Scientist: What surface does the binder cover on CueR, a bacterial transcriptional regulator?

Target: MNIKQVAALTGLSDKTIRFYEEKGIITPPRRSSNGYRQYDLQHVDQLRFVQRTRSAGFSLPESKELLELYLNPQRHSREIKQRTLDKIQHLERQITQLQEMKRQLTALADECPGDDQSQCPIIDSLSGKGCCHK

Starting binder: SSRYAREIERFIREFYRNGFEPLAMVGEAILSAHDRASRRRGAEREDEFDYGEGLIDLMAEELQRYPSPTARRLFAELRPVLRAFLREGRAANQ

Colleague: Its second and third helices cover a hydrophobic patch formed by the target's Phe19, Leu60 and Pro61, bordered by charged Lys15, Arg18, Glu22, Lys23 and Arg54. All structures and outcomes here are computed, not measured.

Scientist: What does the binder gain or lose with asparagine in place of Pro22 and proline in place of Asn93?

Colleague: Predicted affinity rises, making this candidate the parent. Asn22 keeps proline's packing against the target's Leu60 and adds a hydrogen bond to its backbone, which proline cannot donate. That may explain the gain, though the changes come together. Loop position 93 makes no lasting contact either way.

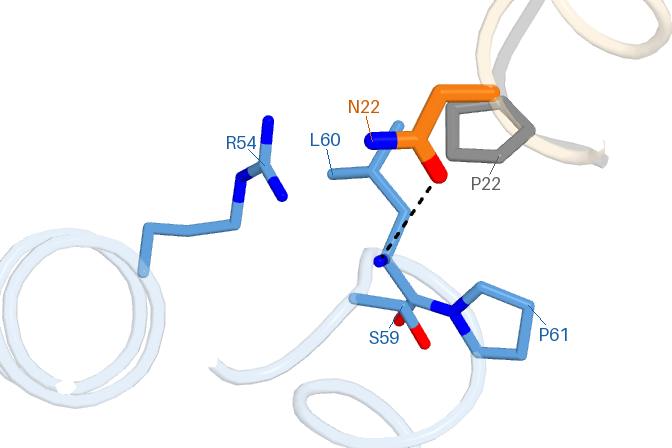
Asparagine (orange) in place of Pro22 (gray), with target Arg54, Ser59, Leu60 and Pro61 (blue). Dashes in these pictures mark polar contacts in a single prediction; only those that persist from model to model count as bonds in the text.

Scientist: How about tyrosine in place of both Ala29 and Arg36?

Colleague: Predicted affinity falls sharply, and the binder cannot be reliably placed. Ala29 lies against the target's Phe19, perhaps leaving no room for a ring, and tyrosine cannot reproduce Arg36's salt bridge to target Glu22.

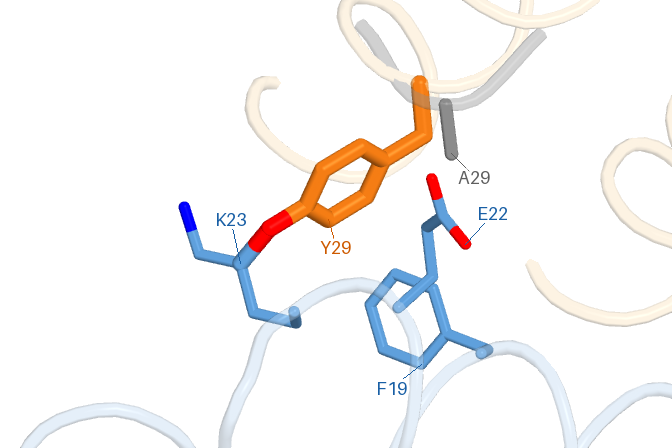
Tyrosine in place of Ala29, with target Phe19, Glu22 and Lys23.

Scientist: And serine in place of Ala43, with arginine in place of Tyr51?

Colleague: That is predicted to be very damaging, leaving the pose uncertain. Ala43 has no regular contact, but Tyr51 rests against the target's Lys15 and Arg18 and hydrogen-bonds to its Glu22 and Phe19 backbone. Arginine there would plausibly repel those positive neighbors.

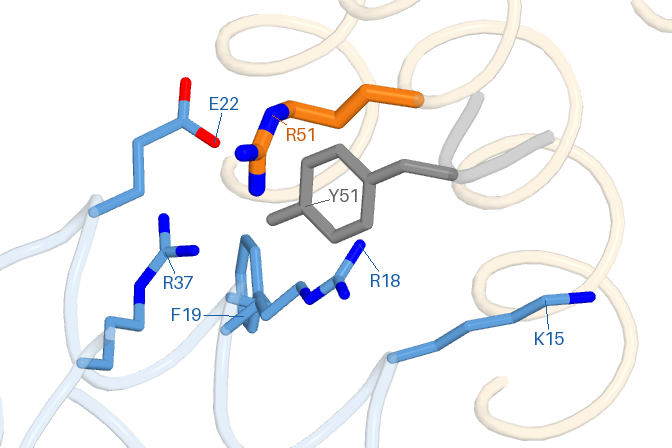
Arginine in place of Tyr51, with target Lys15, Arg18, Phe19 and Glu22.

Scientist: What about arginine in place of Glu28 and asparagine in place of Leu58?

Colleague: It scores far below the parent, with no dependable pose. Reversing Glu28's charge forfeits its salt bridge to target Lys23, while polar asparagine probably covers target Phe19 less well than leucine.

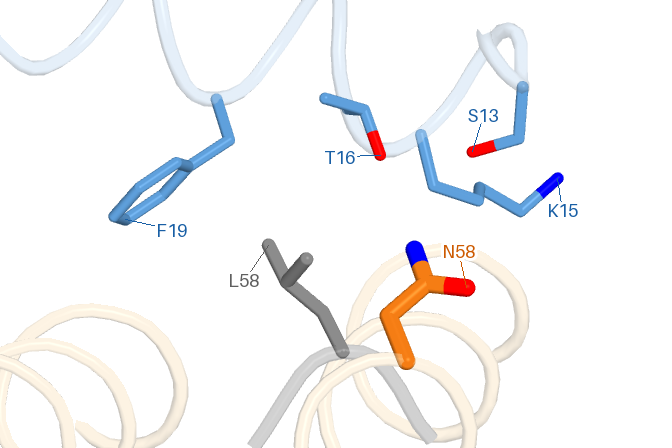
Asparagine in place of Leu58, overlaid on the parent's pose, with target Lys15, Thr16 and Phe19.

Scientist: Valine in place of Glu28, and histidine in place of Arg65?

Colleague: These are expected to reduce affinity greatly. Uncharged valine only grazes the target's Lys23. Histidine still packs and hydrogen-bonds with target Arg54, but lacks the longer arginine's bonds to the target backbone at Arg54, Gly57 and Phe58. The binder shifts, losing Met25's hydrogen bond to target Lys23 and Asp47's salt bridge to target Arg18.

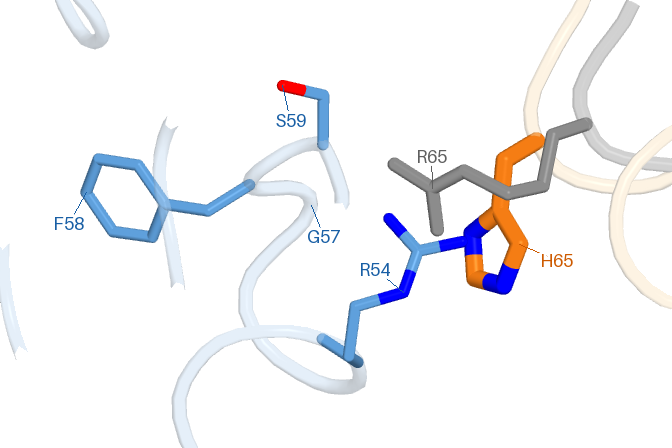
Histidine in place of Arg65, with target Arg54, Gly57 and Phe58.

Scientist: Suppose we have isoleucine in place of Asn22 and methionine in place of Ala29.

Colleague: Predicted affinity falls steeply, and no convincing pose emerges. Isoleucine's side chain cannot hydrogen-bond to the target's Leu60 backbone, and methionine may crowd target Phe19.

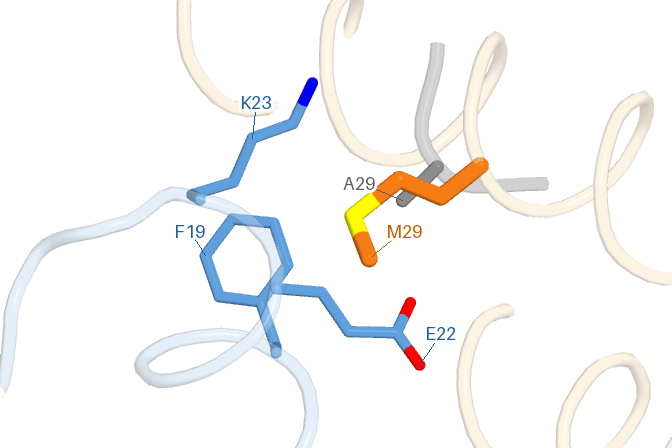
Methionine in place of Ala29, with target Phe19, Glu22 and Lys23.

Scientist: What if tyrosine in place of Ala29 comes with glutamate in place of Asp47?

Colleague: The pair is predicted to be very harmful, with the placement unresolved. Glutamate keeps the charge that pairs Asp47 with target Arg18, so bulk against target Phe19 is the likelier cause, although position 29 never changes alone.

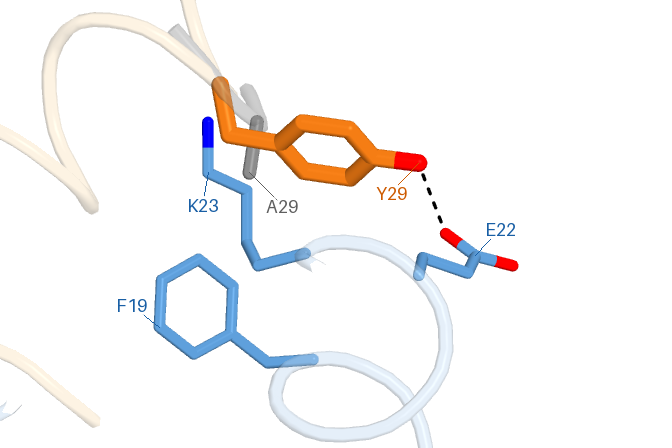
Tyrosine in place of Ala29, beside target Phe19, Glu22 and Lys23.

Scientist: Phenylalanine in place of Glu21, and tyrosine in place of Glu28?

Colleague: This candidate scores far below the parent and has no trustworthy pose. Glu21 only brushes the target's Ser59 and Pro61, so losing Glu28's salt bridge to target Lys23 may matter more.

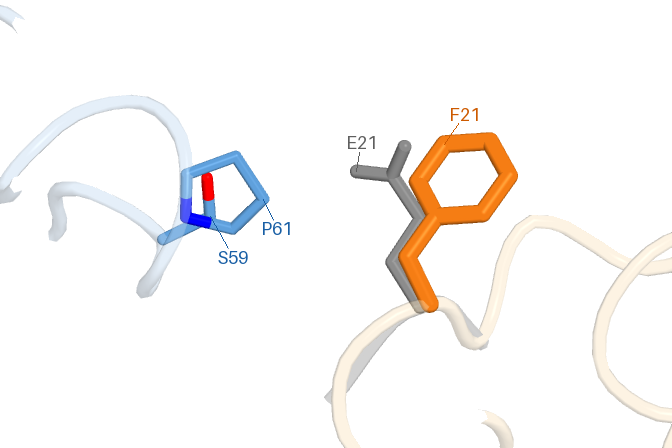
Phenylalanine in place of Glu21, overlaid on the parent's pose, with target Ser59 and Pro61.

Scientist: How does glutamate in place of Met25 fare with isoleucine in place of Leu58?

Colleague: Predicted affinity falls. Methionine spans the target's Lys23, Leu60 and Pro61, whereas glutamate, poorly suited to hydrophobic surfaces, touches only Lys23. Isoleucine leaves target Phe19 for Lys15 and Thr16. The binder's Asn22 hydrogen bond and Asp47 salt bridge also disappear.

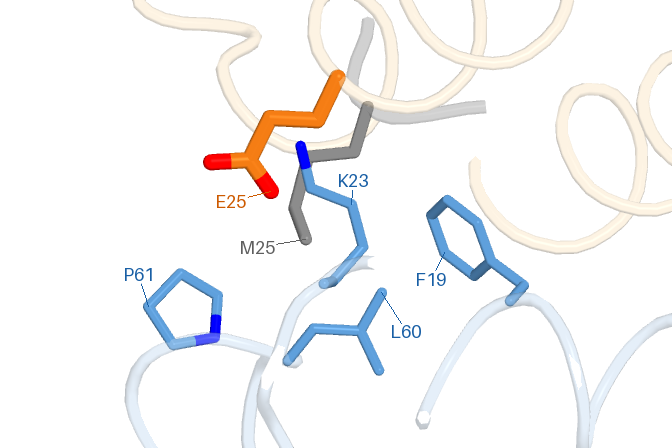
Glutamate in place of Met25, with target Phe19, Lys23, Leu60 and Pro61.

Scientist: Serine in place of Asn22, and lysine in place of Arg36?

Colleague: Those are predicted to be tolerated, without displacing the parent. Serine preserves the hydrogen bond to target Leu60, and lysine the salt bridge to target Glu22. That seems sufficient, although the binder's Met25, Asp47 and Tyr51 each lose a polar contact.

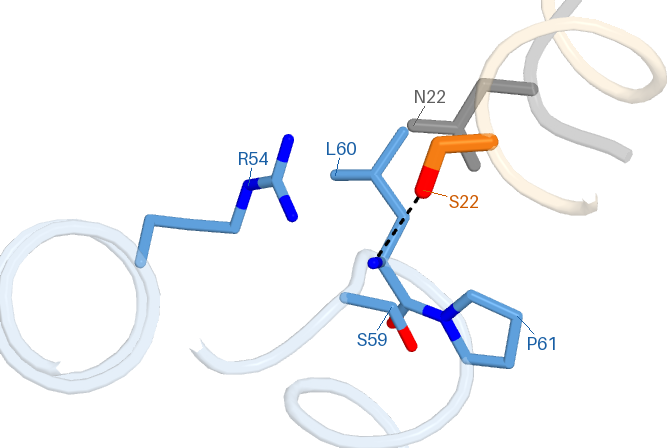
Serine in place of Asn22, with target Arg54, Ser59, Leu60 and Pro61.

Scientist: What about glutamate in place of Asn22 and tyrosine in place of Arg65?

Colleague: Predicted affinity holds about level, so the parent stays. The new glutamate keeps the bond to target Leu60 and adds a salt bridge to target Arg54. Tyrosine still packs against Arg54, shedding both arginine's charge repulsion and its backbone bonds. Gains and losses may cancel.

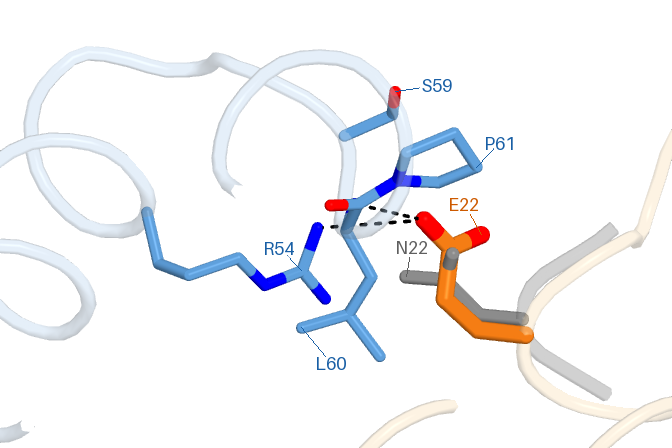
Glutamate in place of Asn22, with target Arg54, Ser59, Leu60 and Pro61.

Scientist: Glutamine in place of Glu48, and phenylalanine in place of Tyr51?

Colleague: They are predicted to be harmless, but are not carried forward. Glutamine loses the salt bridge to target Arg18, while phenylalanine keeps a ring against Arg18 without tyrosine's hydrogen bonds. A new salt bridge from binder Glu61 to target Lys15 may compensate.

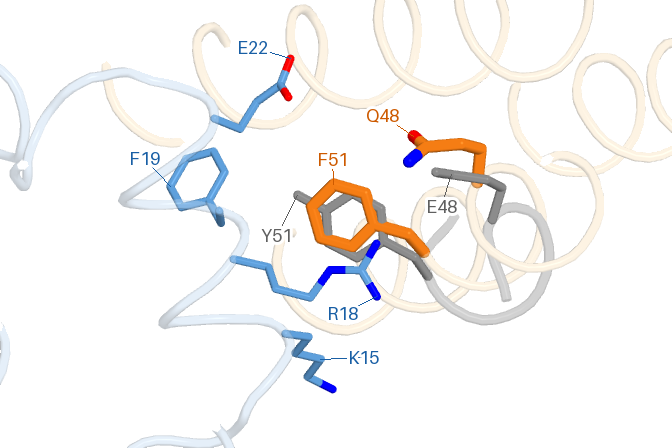
Phenylalanine in place of Tyr51 and glutamine in place of Glu48, with target Lys15, Arg18, Phe19 and Glu22.

Scientist: And histidine in place of Asn22, with arginine in place of Glu62?

Colleague: That is expected to reduce affinity. Histidine hydrogen-bonds to the target's Arg54 instead of its Leu60 backbone. Arg62 turns a salt bridge with Arg54 into likely repulsion, and binder Arg65 loses its bond to Arg54's backbone. New contacts elsewhere apparently do not compensate.

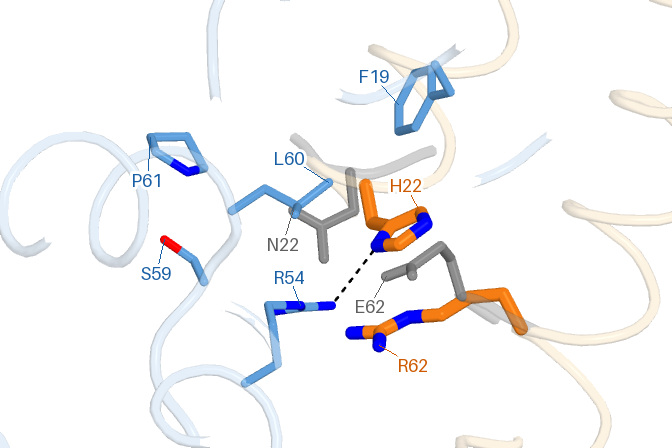
Histidine in place of Asn22 and arginine in place of Glu62, with target Arg54, Ser59 and Leu60.

Scientist: Proline in place of Val26, and arginine in place of Glu61?

Colleague: These are expected to enhance affinity, and this candidate becomes the parent. Proline, like valine, contacts target Phe19, which now also meets binder Met25 and Tyr51, though Met25 loses its hydrogen bond. Arg61 merely skims target Ser13 and Thr16, where glutamate had no lasting contact. Fuller burial of Phe19 may explain the gain, but neither change is isolated.

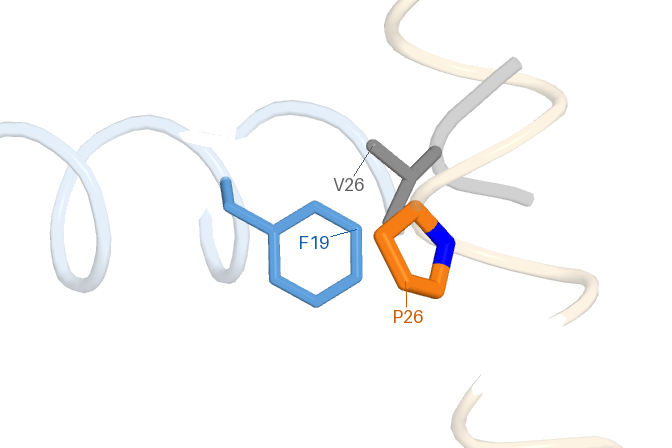
Proline in place of Val26, with target Phe19.

Scientist: Tyrosine in place of Met25, and leucine in place of Glu62?

Colleague: Predicted affinity falls far below the new parent's, and the pose is unreliable. A rigid ring may not fit where flexible methionine nestles among target Phe19, Lys23, Leu60 and Pro61, and leucine cannot form Glu62's salt bridge to target Arg54.

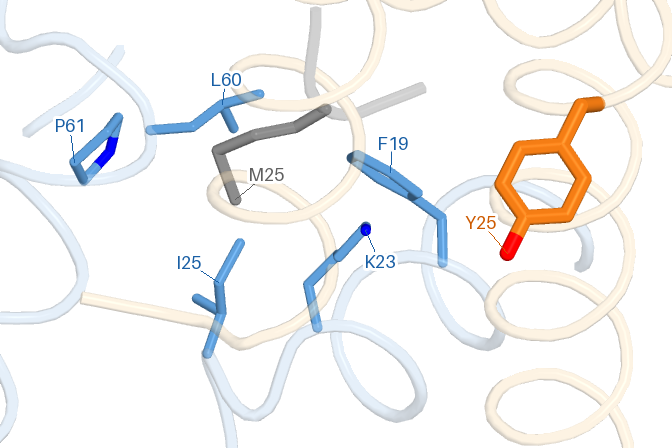
Tyrosine in place of Met25, overlaid on the parent's pose, with target Phe19, Lys23, Leu60 and Pro61.

Scientist: Proline in place of Arg36, and lysine in place of Arg61?

Colleague: The combination is predicted to be highly damaging, with no clear placement. Lysine conserves the charge at a marginal contact, so suspicion falls on proline, which removes the salt bridge to target Glu22 and may distort the binder's second helix.

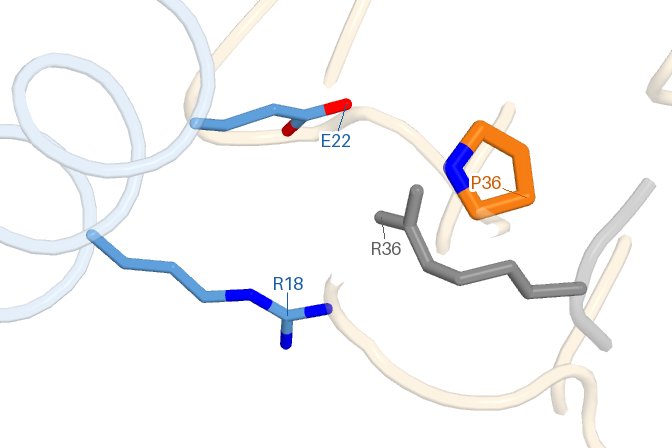
Proline in place of Arg36, overlaid on the parent's pose, with target Arg18 and Glu22.

Scientist: Which design comes out best?

Colleague: The one carrying Asn22, Pro26, Arg61 and Pro93, which scores above the start and has a confidently predicted interface: SSRYAREIERFIREFYRNGFENLAMPGEAILSAHDRASRRRGAEREDEFDYGEGLIDLMARELQRYPSPTARRLFAELRPVLRAFLREGRAAPQ

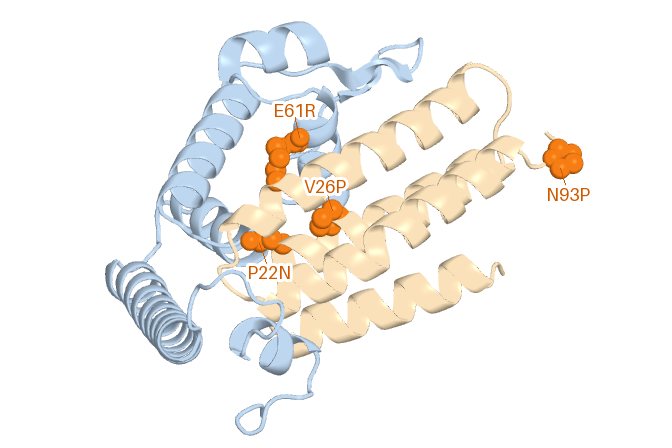
The final complex, with the target pale blue, the binder pale orange and side chains differing from the start as orange spheres.

Scientist: So what does this target want from a binder?

Colleague: The predictions favor a snug hydrophobic cover for its Phe19, made from binder Met25, Pro26, Ala29, Leu55, Leu58 and an aromatic ring at 51. Binder position 22 does best with a polar residue that hydrogen-bonds to the target's Leu60 backbone. Around the rim, they favor binder Glu28 facing target Lys23, Glu62 facing Arg54, an acid near Arg18, and arginine or lysine at 36 facing target Glu22. Arginine or tyrosine at binder position 65 can pack against target Arg54. Although every candidate pairs two changes, the pattern argues against bulk at binder position 29, replacing Met25 or Leu58, arginine at 51, and removing the charges at 28, 36 or 62.